The target is a thioesterase domain-containing protein from Platanthera zijinensis.

Target sequence: MASPPYTAPVENFFWRIRRHQDILEDSERKNFYSDMIVCHLKVDRNESGRIYCTLKVDASCANPHNTLHGGVVASVAAEVGLACAKMMAGEEFFLGEHNTAYLAAAGINAEIEVEGCILRKGRSVIVTCINFRIKESKKLAYTTRSTYYVMPVASL

Starting minibinder sequence: SLSAKELKKVLRKEFEDYFSTRNLDPKDPKDRKQMEDFKNQLQRAIIDAIKKASPEQRRKLSEFNLILQMAFVEIVYPDQ

A model of the two together, with the target as the first chain:
């Protein structure tokens, strides 16, 4: 058998986390980040496989340097990419790998065009690209690649 | 059990511990690549777990995956 996908450092990392808790409690957490993101996003238009949103950077989504928080970038990209995947395939998906390049910083009061699009559609996987452009300058500030997998059907 | 905010704090600490033990500097592109590779390995393990999990556990693991990504960004891209 080829070497396992999990090395000792990966297993140790999860072991250290697991000592502190079971995986997330449902009721409090599942809406916190999604609700915050939904309240700040306005869907401007959508086309087959593409979604355009506007995100305004205010204090609630800024980091201590008064620029758009990297965690918010990740959350917005995950939500927009999920919407793209659902729109394209009409199925339930879950987020797999998620990678963001931080190319510039978007300051307080900037309006950001968030463009989600499908890069690849396979049988059970969709790859998305989410681009964040500062509307005023058209500068690409962040770009994200995310993989979404079709949610498995439960077996009895 | 941990709230989402507490889980993110634990994940940030564990990332910070792992990277500091290896003397990795997120401002160095080669080190940052190693950090991204490790995070991707963690996410692959989570993906495999979700494929084998019950529907309830799948949703929890999916949320864990997102929180892990957010914690990673806060440690590796602290100016963001």
């Amino acid at each position: 058998m080829a070497s396992p996908p999990y090395t000792a450092p990966v297993e140790n990392f999860f072991w250290r986390i697991r000592r502190h808790q079971d995986i997330l409690e449902d009721s409090e957490r599942k809406n916190f980040y999604s609700d915050m993101i939904v309240c700040h996003l306005k869907v401007d238009r959508n086309e087959s496989g593409r979604i355009y949103c506007t995100l305004k950077v205010d204090a609630s989504c800024a980091n201590p340097h008064n620029t758009l928080h990297g965690g918010v970038v990740a959350s917005v990209a995950a939500e927009v990419g999920l919407a793209c995947a659902k729109m394209m395939a009409g199925e339930e998906f879950f987020l797999g790998e998620h990678n963001t390049a931080y190319l510039a910083a978007a300051g307080i009061n900037a309006e950001i065009e968030v463009e989600g699009c499908i890069l690849r559609k396979g049988r059970s996987v969709i790859v998305t690209c989410i681009n964040f452009r500062i509307k005023e300058s058209k500068k690409l500030a962040y770009t994200t690649r995310s993989t979404y997998y079709v949610m498995p059907v439960a077996s009895l | 059990s941990l709230s989402a905010k507490e889980l993110k704090k634990v994940l940030r600490k564990e990332f910070e511990d792992y990277f500091s033990t290896r003397n990795l500097d997120p401002k160095d592109p080669k080190d940052r690549k190693q950090m991204e590779d490790f995070k991707n390995q963690l996410q692959r393990a989570i993906i495999d777990a979700i494929k084998k999990a019950s529907p309830e556990q799948r949703r929890k693991l999916s949320e864990f995956n997102l929180i892990l990504q957010m914690a990673f960004v806060e440690i590796v891209y602290p100016d963001q």

All structures and binding changes described here are computed predictions, not experimental observations.

The first design carries A4M, and predicted binding is essentially unchanged. In the binder's first helix, A4 only grazes the target's Y33, while methionine reaches target R29 and F32. The binder's K8 loses its hydrogen bond to Y33, which may offset the gain.

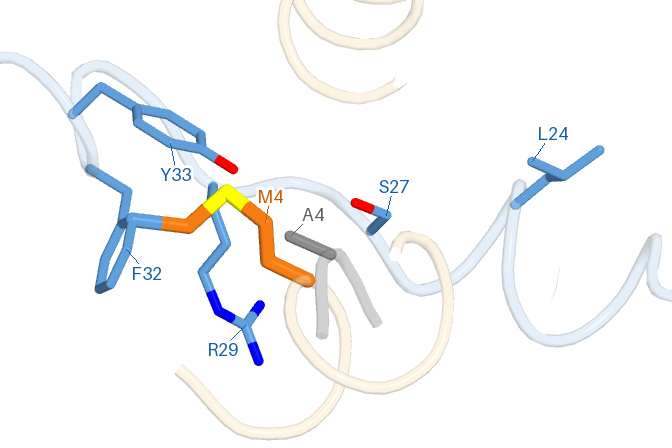
A4M near target R29, F32 and Y33, with the old side chain gray, the new one orange and target residues blue. Each close-up shows one of several predicted models, with close polar atoms joined by dashes; the text counts only contacts that most of the models share.

With S1D+S62A, the predicted effect is neutral. At the binder's N-terminus, aspartate gives up serine's hydrogen bond to target E25, plausibly because the two acids repel. In the third helix, alanine drops a faint contact with target F94. Neither serine appears essential.

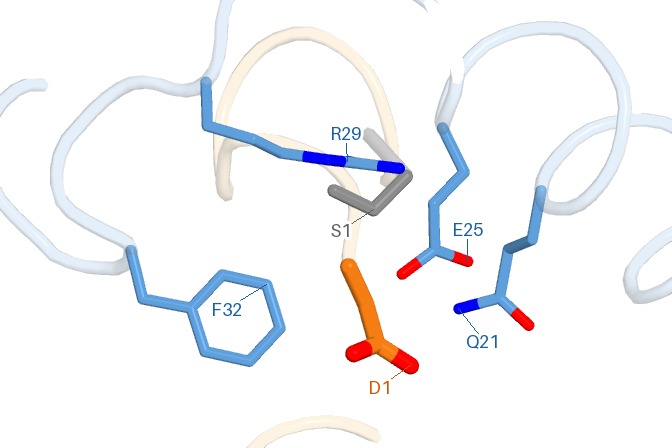
S1D with target Q21, E25, R29 and F32, the old binder laid onto the new pose.

I50V+P55Y is expected to bind about as well as the start. In the second helix, the smaller valine still meets target F94. In the third, tyrosine trades proline's contact with target A154 for a hydrogen bond to target E92.

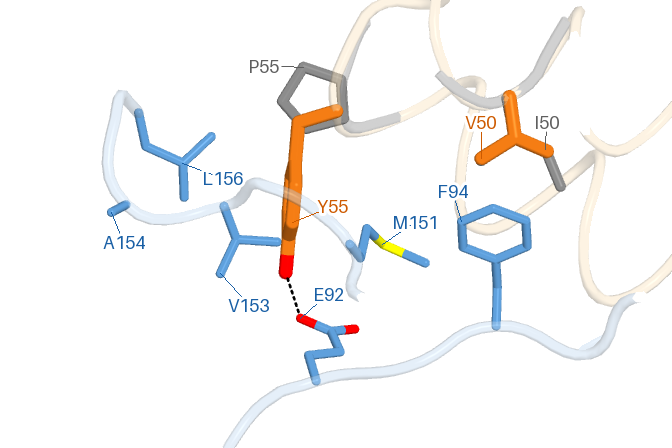
I50V+P55Y with target E92, F94, M151 and A154.

S1K+F38Q leaves predicted binding level. Lysine stays against target E25 but lacks serine's hydrogen bond. In the second helix, F38 covers the target's nonpolar P9, V10 and F13, whereas polar glutamine only brushes target F14. The contacts do not explain why this loss is tolerated.

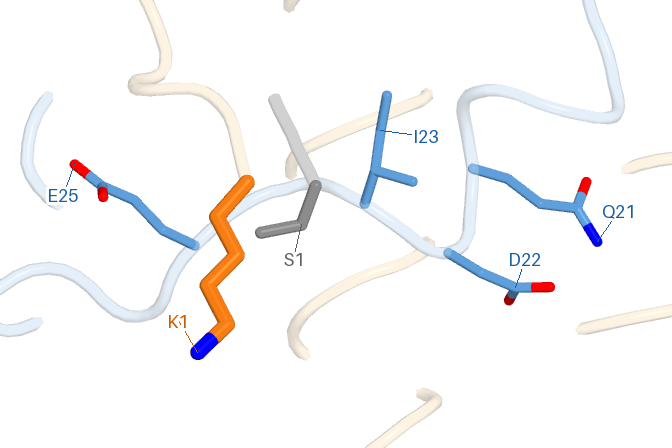
S1K with target Q21, D22, I23 and E25.

A45V has no appreciable predicted effect. Both alanine and valine rest against target Y6 and F14, so this second-helix site accepts a larger side chain without gaining a new partner.

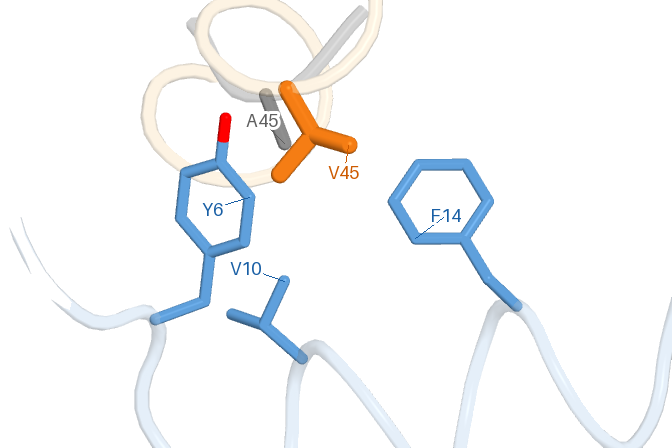
A45V with target Y6, V10 and F14.

For S3Y, the prediction again matches the start. Serine in the binder's N-terminal loop has no lasting partner, and tyrosine reaches target L24. Added nonpolar contact at this flexible end seems to count for little.

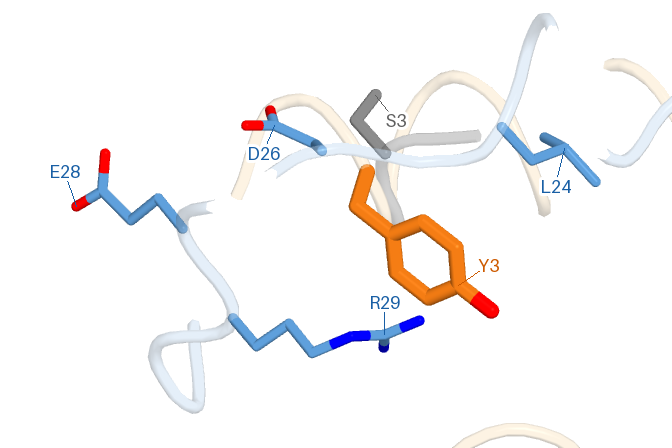
S3Y with target L24, D26, E28 and R29.

K13Q+R58Y is predicted to neither improve nor impair binding. Binder position 13 makes no persistent contact with either side chain. In the third helix, tyrosine keeps arginine's contact with target M151 but loses target P152, including a hydrogen bond to its backbone, which suggests that bond is dispensable here.

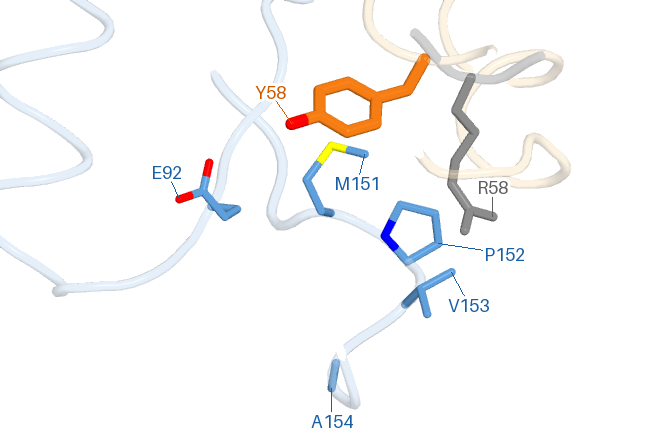
R58Y with target M151, P152, V153 and A154.

The predicted effect of S3R+V73I is negligible. Arginine lies along target D26 and S27 without forming a salt bridge. In the third helix, isoleucine meets target G70 and Y102 just as valine does, so its extra carbon reaches nothing new.

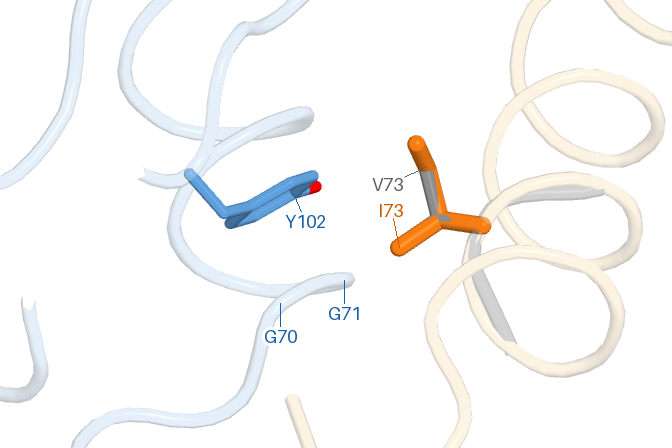
V73I with target G70, G71 and Y102.

N40D+L66M is expected to be neither a stronger nor a weaker binder. Position 40, in the second helix, stays only loosely associated with target N99. In the third helix, L66 skims target A78 and L95, while methionine settles against target A74, S75 and A78. The binder's Q69 loses its hydrogen bond to the backbone of target H98, so gains and losses may cancel.

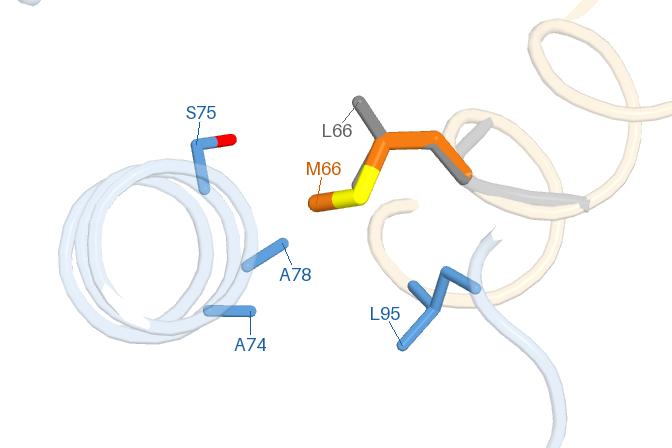
L66M with target A74, S75, A78 and L95.

L42A makes little difference to predicted binding. Leucine in the second helix spans target V10, F13 and F14, and alanine retains only F14. The binder's A45 and D48 also let go of target Y6. Binder L68 now touches F14, which may partly compensate.

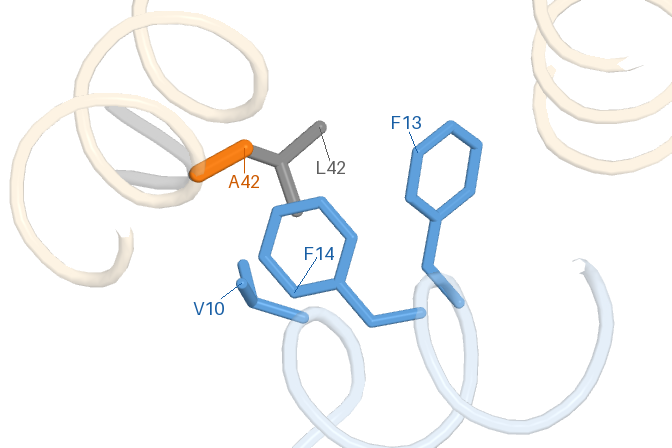
L42A with target V10, F13 and F14.

With A4F, predicted binding holds steady. The ring meets target R29 in place of alanine's slight contact with target Y33, and binder K8 again loses its bond to Y33. As with methionine, bulk at position 4 brings no net benefit.

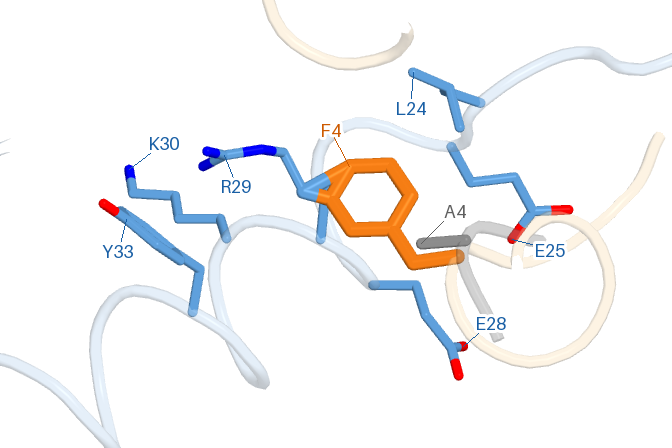
A4F with target L24, R29, K30 and Y33.

K13R is neutral in the prediction. The substitution preserves a positive charge in the first helix, and neither side chain holds a contact with the target.

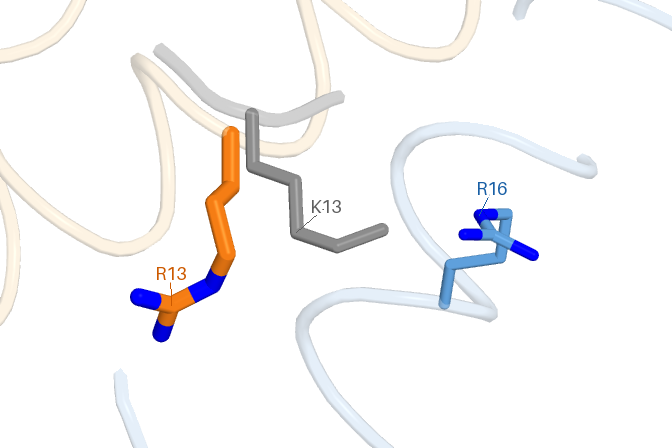
K13R with target R16.

Q43H+R59H is expected to bind much like the start. In the second helix, histidine replaces glutamine's hydrogen bond to the target's H98 backbone with contact to target E97. In the third, removing R59 ends both a salt bridge with target D26 and an unfavorable approach to target K30, changes that may balance.

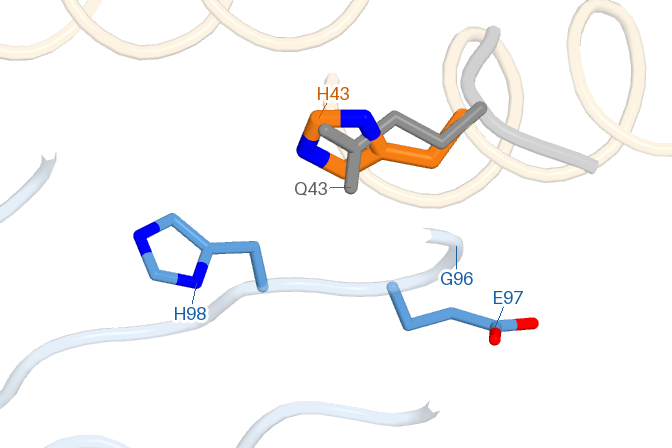
Q43H with target G96, E97 and H98.

R59Q alone also leaves predicted binding where it was. Glutamine has no stable target partner, supporting the idea that arginine gains little overall between the opposite charges of target D26 and K30.

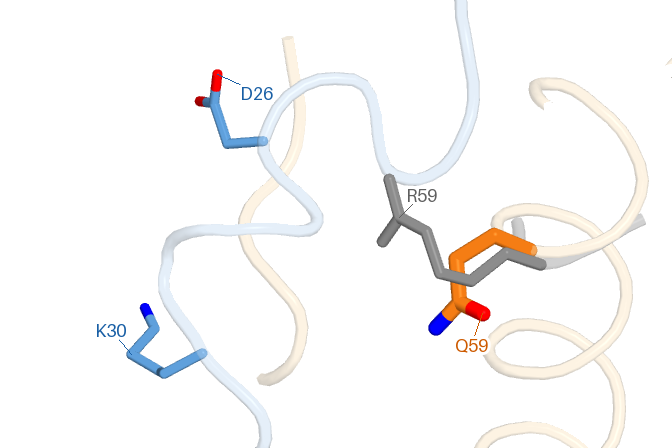
R59Q with target D26 and K30.

Q43E produces no clear predicted change. Glutamate still hydrogen bonds to the target's H98 backbone and lies against target E97, apparently tolerating the like charge. None of the substitutions up to here is kept, so the start remains the best design so far.

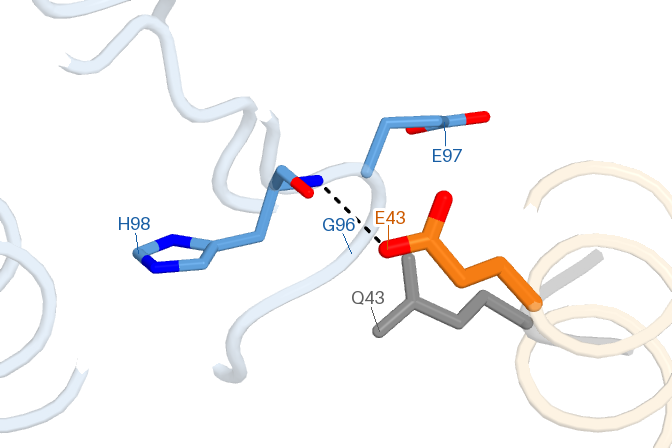
Q43E with target G96, E97 and H98.

M70I is predicted to improve binding greatly. In the third helix, methionine leans on target Y33, while isoleucine sits against target G71. Glycine has no side chain and leaves its helix backbone exposed, so a compact, branched nonpolar group may fit there better than a long, flexible one. This is an inference, since methionine also reaches G71 in some neutral designs. M70I is carried forward.

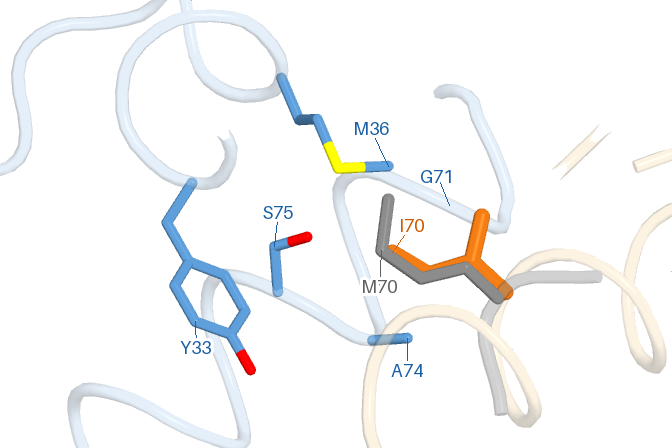
M70I with target Y33, M36, G71, A74 and S75.

Adding I50M+K51R gives what is expected to be a much stronger binder than the best design so far. In the second helix, methionine keeps isoleucine's contact with target F94 and extends to target M151. Arginine also lies against M151, where lysine only grazed target F94, Y149 and P152. Binder N40 and Q43 close in on target E97 as well. Fuller burial of M151 is a plausible cause, though neither substitution is tested alone. Both are kept.

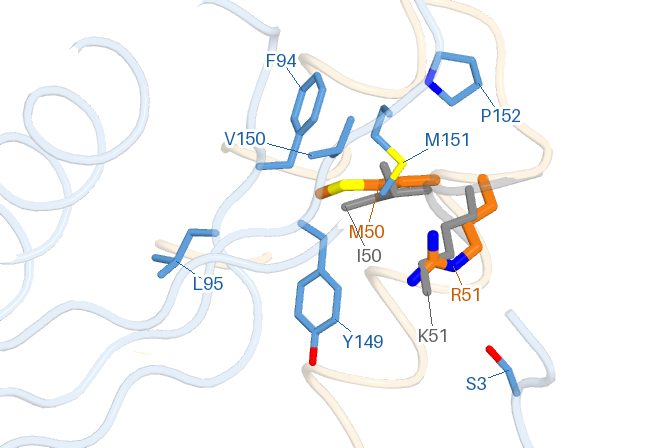
I50M+K51R with target F94, Y149, M151 and P152.

For R58M+N65Y, the predicted effect is negative relative to the best design so far. Methionine retains target F94 and M151 and touches P152, but cannot form arginine's hydrogen bond to the P152 backbone. Also in the third helix, N65 hydrogen bonds to the backbone of target L95 and G96, whereas tyrosine lies over both and bonds only to G96. Binder N40 and Q43 lose contact with target E97. Since R58Y shed the P152 bond harmlessly in an earlier background, a bulky ring at 65 is a reasonable suspect, but the pair cannot be separated. Both are dropped.

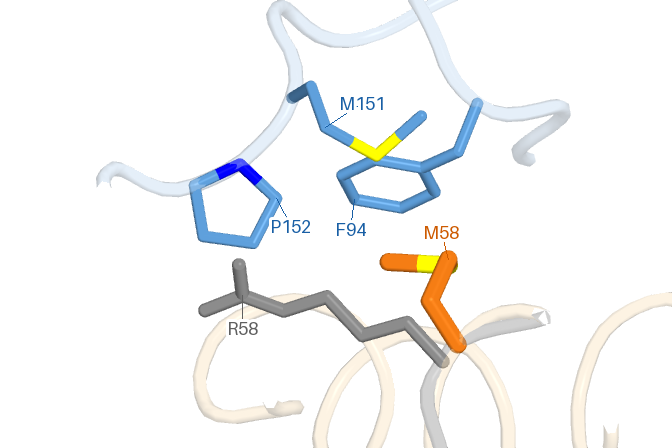
R58M with target F94, M151 and P152.

I46M+I70T is predicted to impair binding severely compared with the best design so far. In the second helix, methionine meets target F14 as isoleucine does. In the current best, I70 touches both target Y33 and G71, and threonine retains only G71. Binder N40 and Q43 again draw away from target E97. Threonine is branched like isoleucine but smaller and polar, which may suit this site poorly, although I46M could also contribute. Neither is kept.

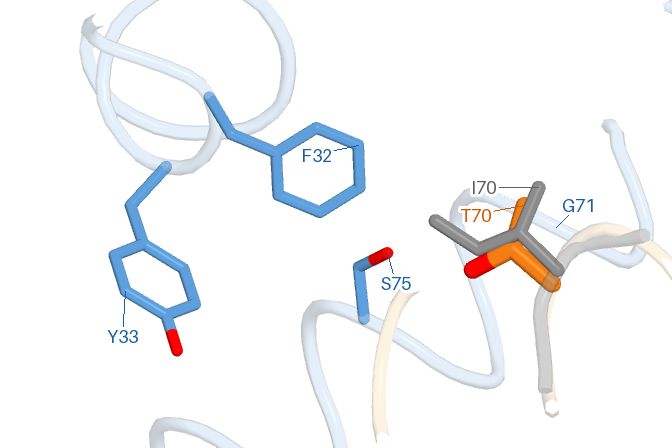
I70T with target F32, Y33, G71 and S75.

The best design overall is I50M+K51R+M70I, expected to be a far stronger binder than the start, with a confidently predicted interface.

Final sequence: SLSAKELKKVLRKEFEDYFSTRNLDPKDPKDRKQMEDFKNQLQRAIIDAMRKASPEQRRKLSEFNLILQIAFVEIVYPDQ

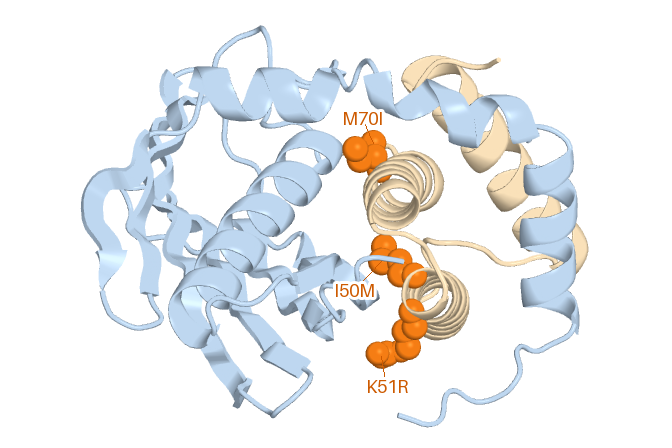
The final complex, with the target pale blue, the binder pale orange and the side chains that differ from the start as orange spheres.

The predictions favor close nonpolar contact at two places on this target. Near target G71 and Y33, binder position 70 does best with compact, hydrophobic isoleucine, the only single substitution with a large predicted gain. At target F94 and M151, they favor long side chains, methionine at binder 50 together with arginine at 51.

The rest of the modelled interface has a nonpolar side and a polar one. Binder L11, F15, F38, L42, I46 and F64 cover the target's P9, V10, F13, F14 and I17, with some tolerance at 38 and 42, while binder V73 and Y77 meet target Y102. The polar binder residues K39, Q43, N65 and Q69 hydrogen bond to the backbone of the target strand from L95 to H98, and binder E14 and D17 pair with target R16.

The combinations to avoid are R58M+N65Y and especially I46M+I70T, which argues for keeping a small hydrogen-bonding residue at 65 and isoleucine at 46 and 70. Added bulk at the binder's N-terminus and changes of charge at 13 or 59 offer no predicted gain.